# Reading a minibinder's interface with an Aquimarina LXG protein

A tyrosine, offering a broad ring among small alanine and threonine neighbors, is the most distinctive residue of this mostly helical site on an LXG domain-containing protein from Aquimarina. The binder was a 63-residue minibinder that met the site mainly through its second helix. All structures here were modeled, and all outcomes were predicted from them rather than measured.

Target sequence: MDQRQINRLDMYEAVNTYLNANTAVWSGVPILVTLKNELDTLLVSIQTQQKDQEAARIYLGNDKTTQKRFVSEKADILNDSLEAYAAINTLVELEQKAAKTFTDLYSTRNQDFITVISETITLLEQHLENLADYGVTADQITDLKNSMDQFLTLNGQPRQYRIAEKQATIQMADLFEQVTALLANRIDKVMKRFKNANTNFYNGYISARAIVGI

Starting binder: NEELIALIADMQNQIKSAEKELEEVSKSEDSREKFDAIWDLKRQIRFANSLVNALQEVLRRQQ

Computed backbone of the complex, before any changes:
Amino acid sequence: MDQRQINRLDMYEAVNTYLNANTAVWSGVPILVTLKNELDTLLVSIQTQQKDQEAARIYLGNDKTTQKRFVSEKADILNDSLEAYAAINTLVELEQKAAKTFTDLYSTRNQDFITVISETITLLEQHLENLADYGVTADQITDLKNSMDQFLTLNGQPRQYRIAEKQATIQMADLFEQVTALLANRIDKVMKRFKNANTNFYNGYISARAIVGI
Amino acid sequence: NEELIALIADMQNQIKSAEKELEEVSKSEDSREKFDAIWDLKRQIRFANSLVNALQEVLRRQQ
């Protein structure tokens, strides 16, 4: 969303909150109940699309990188235990495989990263009974596996996120146009009935409608 | 004016509650659920602040 859309959404939501707080004043006017229900529906749709659009941007921009960091952090902790086990028991090859730092894992190219983490998981499972003395639990290994599965999902879906982001952008602009029209052409016109009949309520409504944004 | 003052106070209490909840959620494990919760709470705070500011200006103009 651009700054103009953000400012308009702030106004839309403030108007909706104001109306929700003053239901007793306007709910006796049947057309306002109908129009308010339409406003509620449109704002839920905007919120859903905005959240999905932001999530898609995070996945396309940073989310895969963030998930790789989480996998690398979890693997680094478990590798430290595996390395200690291997060192104490003079398992030289295992010790060398487990001597990978967070930076070693995180800086690896994604395809090589998949291979390295898969090997780490295999070694952790093979030695789990012995690793219990070093503080490794089956739940920690399961947590690493689940985090790696999330990374694999993100790594394989960049085209799907791009398509979803474009669709959400088109739908968002249409929803904003619908809310603007609902307020300007319908709700605002019916609200004028309160200008003299309930001036405090009307002034609050006009002030919410005039919100430019933070 | 008593109705506007009460609404402002209610919104300010909602902001305080949401800010406390945001602090607690921020301590949890990173997840999509954490992202959704933080996003929802930040939006709630933003919208409530905008309304408070607008209603406070209405009260100020009436003096």

Replacements always refer to the binder, and each trial began from the best design so far.

## 1. Leu4Ala

Leu4, in the binder's first helix, only grazed target Tyr18. Shortening it to alanine was predicted to be harmless, and the starting design was retained. Ala4 made no lasting contact, and binder Ser50 and Leu55 lost their packing against target Ile211 and Tyr18, respectively, apparently at little cost.

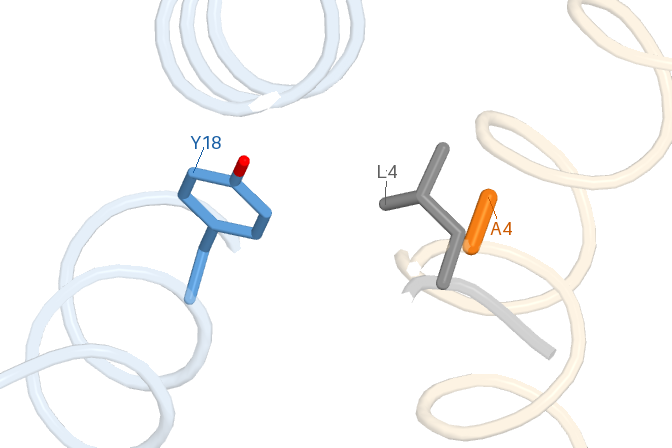
Leu4Ala near target Tyr18, with the old side chain gray, the new one orange and target residues blue. Throughout, dashed lines are the polar contacts of just the one model drawn; only those that persist from model to model count as bonds in the text.

## 2. Ser50Asp

Binder Ser50, in the second helix, rested against target Ile211. The calculation was indifferent to aspartate, which was not kept. It still touched Ile211 but sat near the like charge of target Asp10, a pairing that seemed tolerable here.

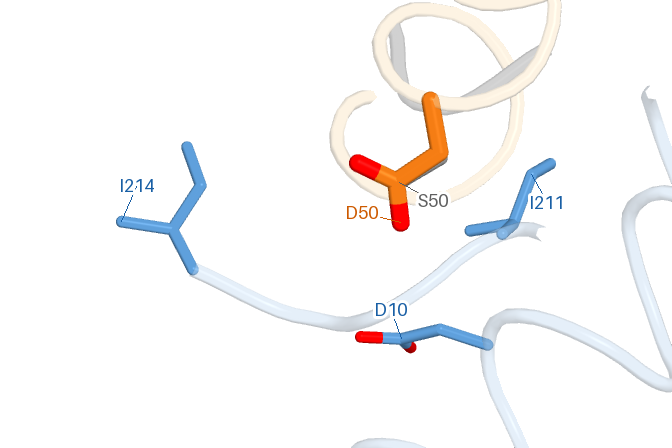
Ser50Asp with target Asp10, Ile211 and Ile214.

## 3. Trp39Lys

Trp39, in the binder's second helix, lay across target Gln47, Gln50 and Lys51. Lysine was disfavored by the calculation and dropped. The variant could not be placed reliably, so its contacts are unknown. Trading a broad ring for a positive charge near target Lys51 is a plausible cause.

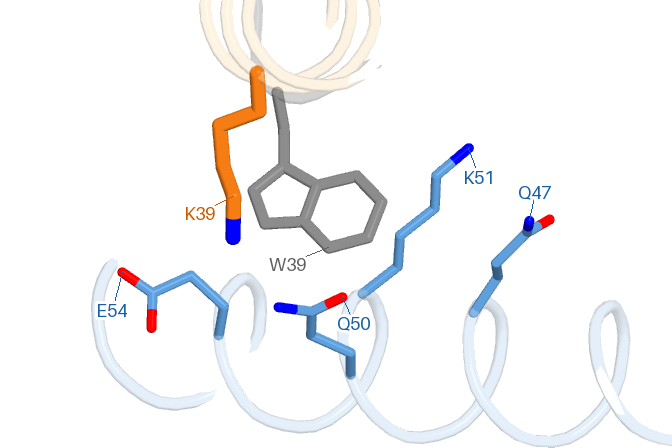
Trp39Lys with target Gln47, Gln50, Lys51 and Glu54.

## 4. Arg46Met

Further along that helix, binder Arg46 leaned on target Asp10 and formed a salt bridge with it. The predicted effect of methionine was neutral, so arginine stayed. Met46 scarcely reached Asp10, suggesting that this salt bridge contributed little.

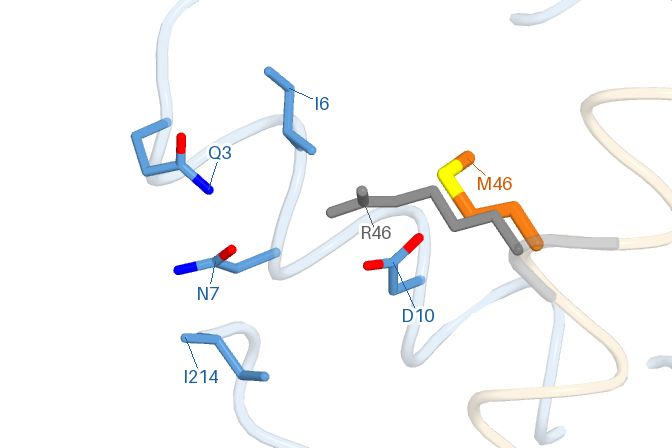
Arg46Met with target Ile6, Asn7 and Asp10.

## 5. Arg46Glu

This replacement reversed the charge of the same arginine, the partner of target Asp10. It was predicted to be harmless but was not adopted. Glu46 touched Asp10 despite their like charges, while binder Phe47 gained contact with target Gln47 and binder Leu7 left target Ala21. Charge at position 46 seemed to matter little, perhaps because water screened it.

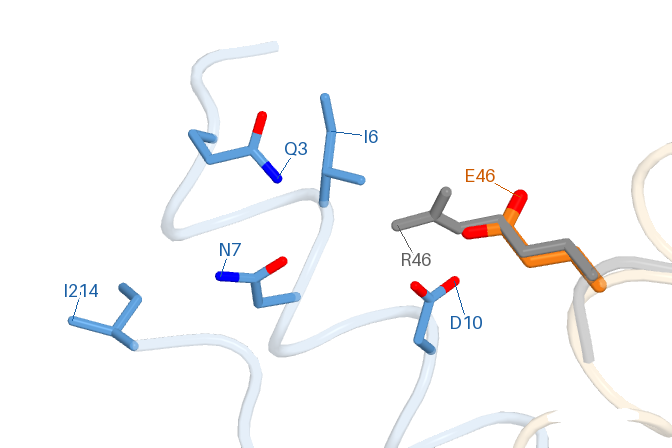
Arg46Glu with target Ile6, Asn7 and Asp10.

## 6. Trp39Met/Phe47Ile

Two aromatic residues of the second helix changed together: Trp39, which covered target Gln47, Gln50 and Lys51, and Phe47, which met target Leu9, Asp10 and Glu13. The pair was strongly favored by the calculation and became the best design so far.

Met39 lay against target Gln50, Lys51 and Glu54, and Ile47 against target Asp10, Glu13 and Ala14. Binder Leu55 reached target Gly204, while binder Met11 left target Thr17. A smaller side chain may have let the helix settle better, but this trial alone could not say which replacement was responsible.

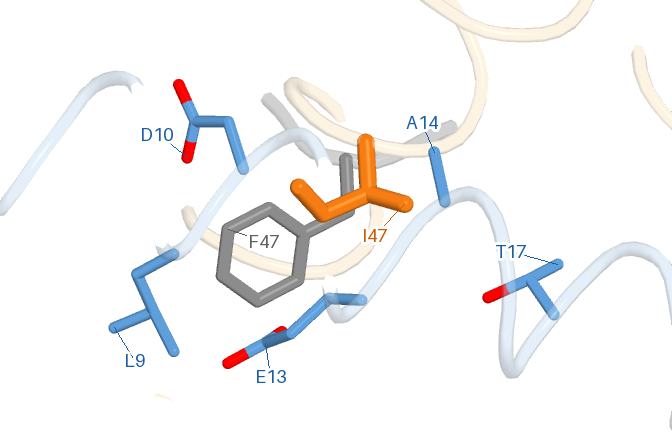
Phe47Ile with target Leu9, Asp10, Glu13 and Ala14.

## 7. Leu51Gln/Ala54Glu

Binder Leu51 nestled against target Thr17 and Tyr18. A turn away, binder Ala54 touched target Ser207 and Ile211, with a backbone hydrogen bond to the serine. The predicted effect of replacing both was strongly negative, and neither change was kept. No dependable model of the complex emerged. Burying polar groups or crowding the alanine's space could explain this, though the replacements were not separated.

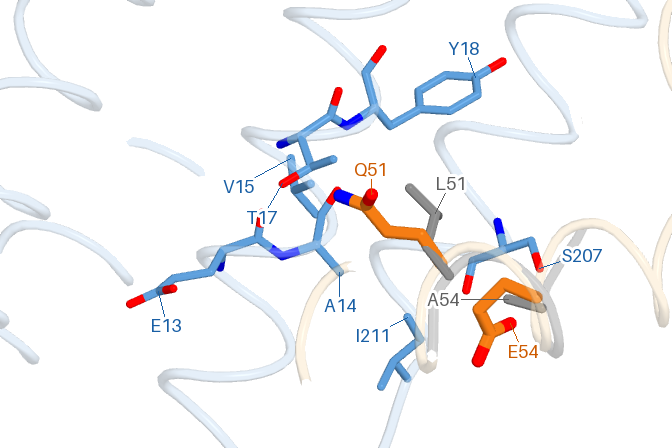
Leu51Gln/Ala54Glu laid onto the earlier design's pose, with target Thr17, Tyr18, Ser207 and Ile211.

## 8. Asp36Ser

Early in the second helix, binder Asp36 lay against target Lys51. The serine variant was inferior by the score and was set aside. Ser36 hardly met the lysine, binder Arg32 lost its salt bridge to target Asp52 and its contact with target Ala55, and binder Phe35 left target Glu54. An acid near the lysine may help position this end of the helix.

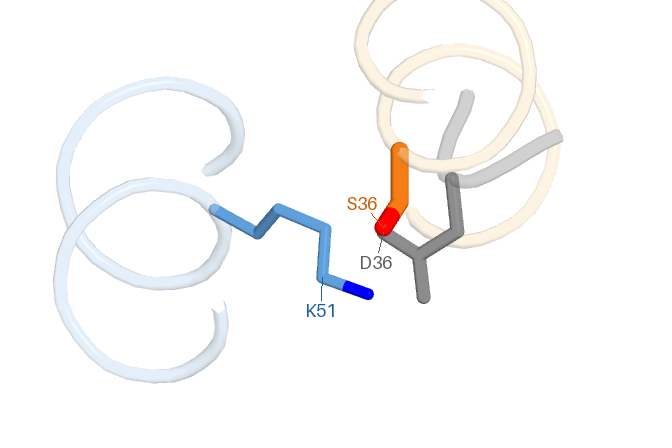
Asp36Ser with target Lys51.

## 9. Met39Trp

Binder Met39, touching target Gln50, Lys51 and Glu54, was changed back to tryptophan. This was predicted to be helpful and was carried forward. The ring covered target Gln47, Gln50 and Lys51 and hydrogen-bonded to target Glu54, which probably explains its advantage. Binder Phe35 also reached target Lys51, and binder Arg43 gained a salt bridge to target Asp10.

The design now differed from the start only by Phe47Ile, so the gain in trial 6 could be credited to isoleucine.

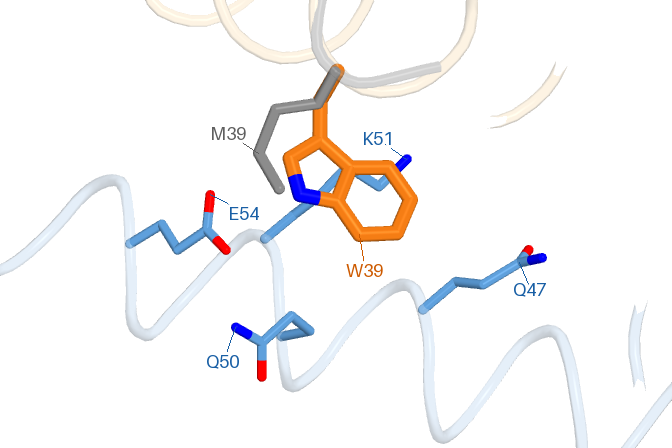
Met39Trp with target Gln47, Gln50, Lys51 and Glu54.

## 10. Asn1Gln/Trp39Tyr

Asn1, at the binder's tip, touched target Asn200, while Trp39 held the contacts just described. The calculation showed no real preference, and the best design so far stood. Gln1 only brushed Asn200. Tyr39 lay on target Gln50 and Lys51 without the hydrogen bond to target Glu54, suggesting that an aromatic face mattered more than that bond.

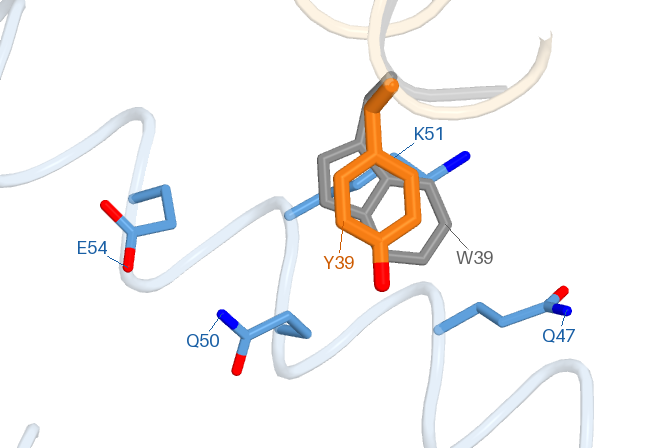
Trp39Tyr with target Gln47, Gln50, Lys51 and Glu54.

## 11. Trp39Met/Arg43Gln

A turn beyond Trp39 and its patch around target Lys51, binder Arg43 touched target Leu9 and formed salt bridges with target Asp10 and Glu13. The double replacement was disfavored and discarded. Met39 retained target Gln50 and Lys51, while Gln43 hydrogen-bonded to target Gln47 in place of the salt bridges. Methionine was already inferior to tryptophan, so the cost of losing arginine remained uncertain.

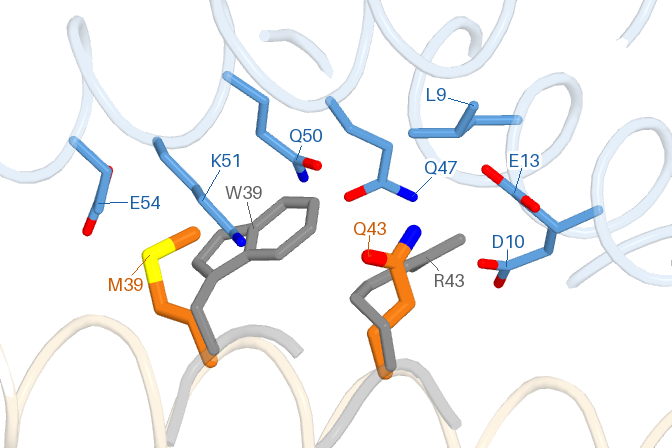
Trp39Met/Arg43Gln with target Asp10, Glu13, Gln47, Gln50 and Lys51.

## 12. Val58Asp

Late in the second helix, binder Val58 rested on target Asn203. Aspartate had essentially no predicted effect and was not kept. It skimmed target Asn203, Gly204 and Ser207. Hydrogen bonds to target Ser207 and Asn200 disappeared elsewhere, perhaps offset by new packing of binder Arg43 on target Glu13 and binder Leu51 on target Ala208.

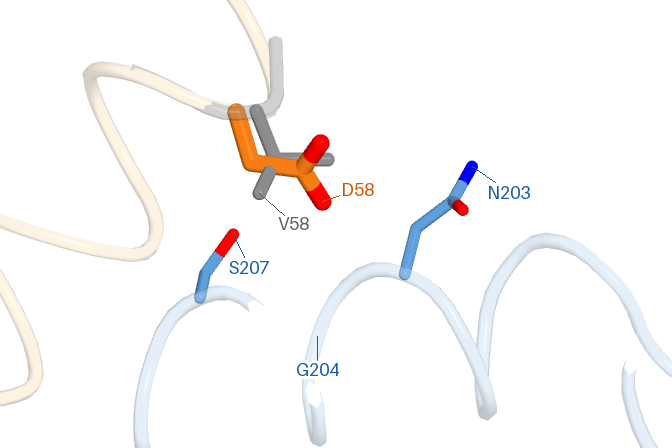
Val58Asp with target Asn203, Gly204 and Ser207.

## 13. Ser50Leu

Binder Ser50 offered only a small polar side chain to target Ile211. The leucine variant was superior by the score and became the best design so far. Leu50 spanned target Asp10 and Ile211, probably supplying nonpolar surface that neither serine nor aspartate could.

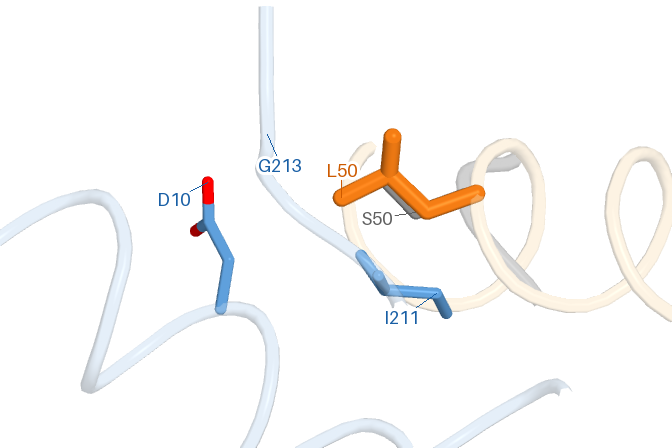
Ser50Leu with target Asp10, Ile211 and Gly213.

## 14. Leu51Phe

Binder Leu51, seated on target Thr17 and Tyr18, was exchanged for a larger hydrophobic residue. The calculation strongly disfavored this, and leucine stayed. Phe51 met target Ala14, Thr17 and Ile211 but not Tyr18. Binder Leu7 also lost that tyrosine, and binder Ala54 lost its packing and hydrogen bond with target Ser207. The rigid ring probably fitted poorly and displaced its neighbors.

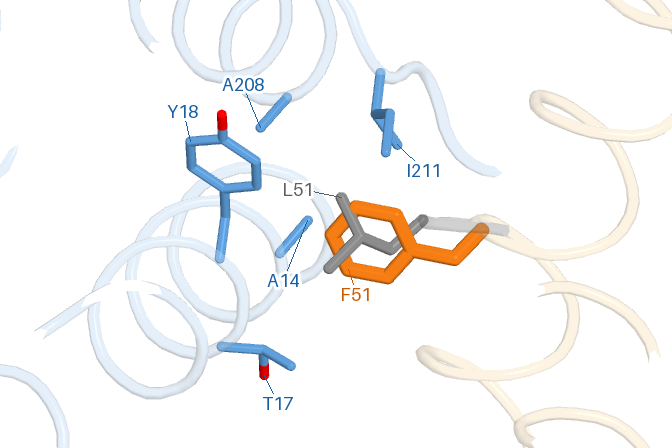
Leu51Phe with target Ala14, Thr17, Tyr18 and Ile211.

## 15. Asp36Gln

Binder Asp36, beside target Lys51, became a longer, neutral residue. The predicted effect was negative, so aspartate remained. Gln36 only grazed target Lys51 and Asp52. Although binder Asp40 gained packing on that lysine, binder Phe35 lost it, and Trp39 lost its hydrogen bond to target Glu54. Both serine and glutamine lack aspartate's charge, a likely common cause.

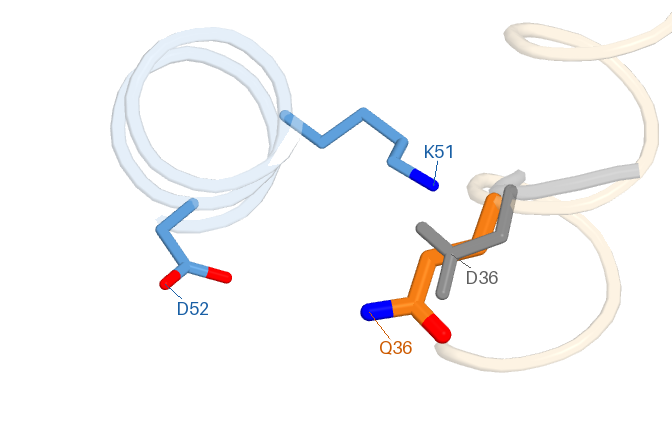
Asp36Gln with target Lys51 and Asp52.

## 16. Trp39Met/Leu50Tyr

Binder Trp39 covered the patch around target Lys51, and Leu50 touched target Asp10 and Ile211. Replacing both gave a design inferior by the score, which was dropped. Tyr50 contacted target Asp10, Met11, Ala14 and Ala208 and hydrogen-bonded to the target backbone at Ala208 and Ala210. Met39 touched target Gln50, Lys51 and Glu54, while losses elsewhere included binder Arg43's salt bridge to target Asp10. Methionine alone might account for the decline, leaving tyrosine's effect unresolved.

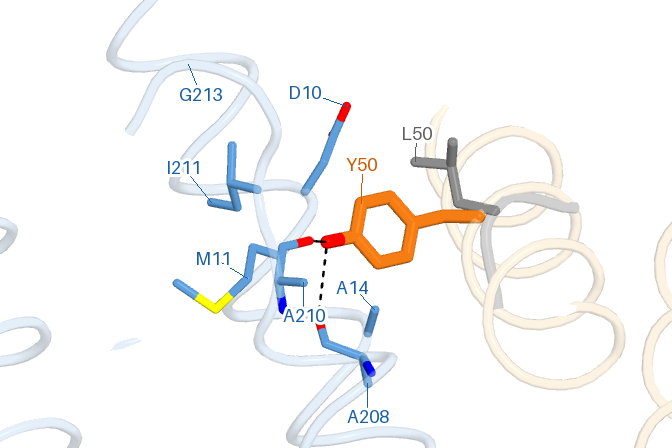
Leu50Tyr with target Asp10, Met11, Ala14, Ala208 and Ala210.

## 17. Ile47Val

Binder Ile47 sat against target Asp10, Glu13 and Ala14. Trimming it to valine was predicted to be harmless, though isoleucine was retained. Val47 kept target Glu13 and Ala14, and binder Leu50 reached target Gly213. Either compact, branched side chain appeared to suit this spot.

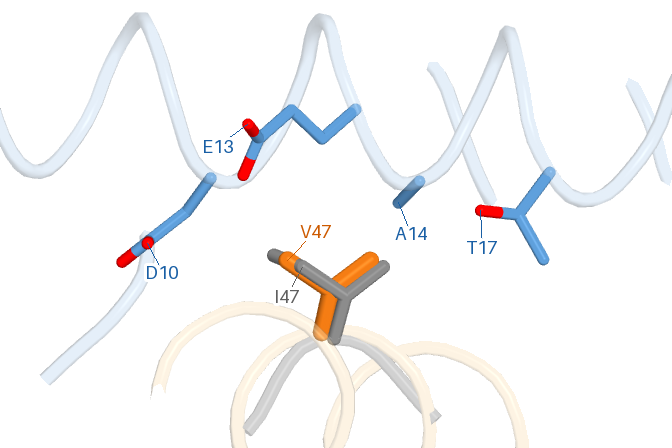
Ile47Val with target Asp10, Glu13, Ala14 and Thr17.

## 18. Trp39Arg/Gln62Asn

Binder Trp39 lay over target Gln47, Gln50 and Lys51, while Gln62, near the binder's end, hydrogen-bonded to target Asn200. The pair was strongly disfavored and not kept. Asn62 preserved its bond. Arg39 formed a salt bridge with target Glu54 but approached the positive target Lys51. Binder Ser31 lost its backbone hydrogen bond to target Tyr59, and binder Arg32 parted from target Asp52 and Ala55. Given the earlier lysine result, arginine is the likelier cause, although it was not tested alone.

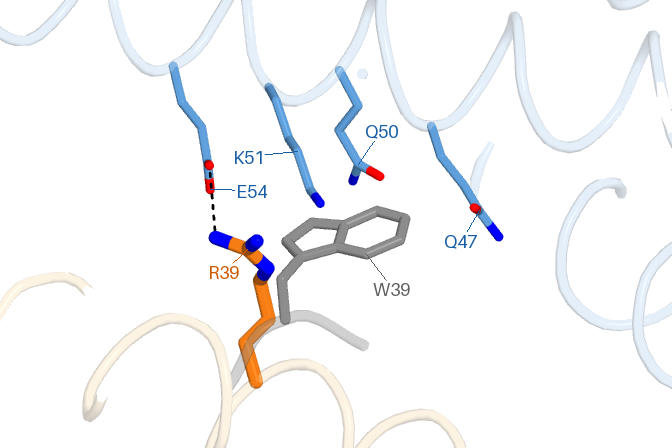
Trp39Arg with target Gln47, Gln50, Lys51 and Glu54.

## The resulting design

The best design overall came from trial 13. It carried Phe47Ile/Ser50Leu, had a confidently modeled interface, and was far superior to the start by the score.

Final binder: NEELIALIADMQNQIKSAEKELEEVSKSEDSREKFDAIWDLKRQIRIANLLVNALQEVLRRQQ

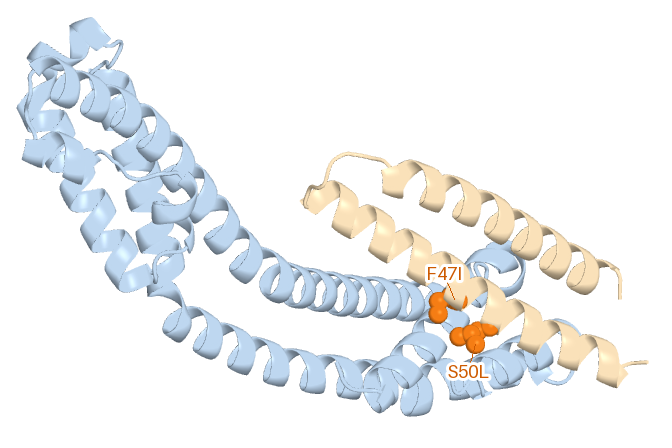
The final complex, with the target pale blue, the binder pale orange and the Phe47Ile/Ser50Leu side chains as orange spheres.

## What this target wants from a binder

The predictions favor a helix with carefully sized hydrophobic side chains: isoleucine or valine at binder position 47 against target Glu13 and Ala14, leucine at 50 between target Asp10 and Ile211, and leucine at 51 on target Thr17 and Tyr18. Around target Lys51, they favor an aromatic residue at binder position 39 and aspartate at 36. Keeping binder Arg43 and Ala54 is prudent, though neither was changed alone. Binder positions 4, 46 and 58 tolerated the replacements tried.

The predictions argue against phenylalanine at binder position 47 or 51, polar replacements at 51 and 54 together, neutral replacements at 36, and methionine or a positive charge at 39.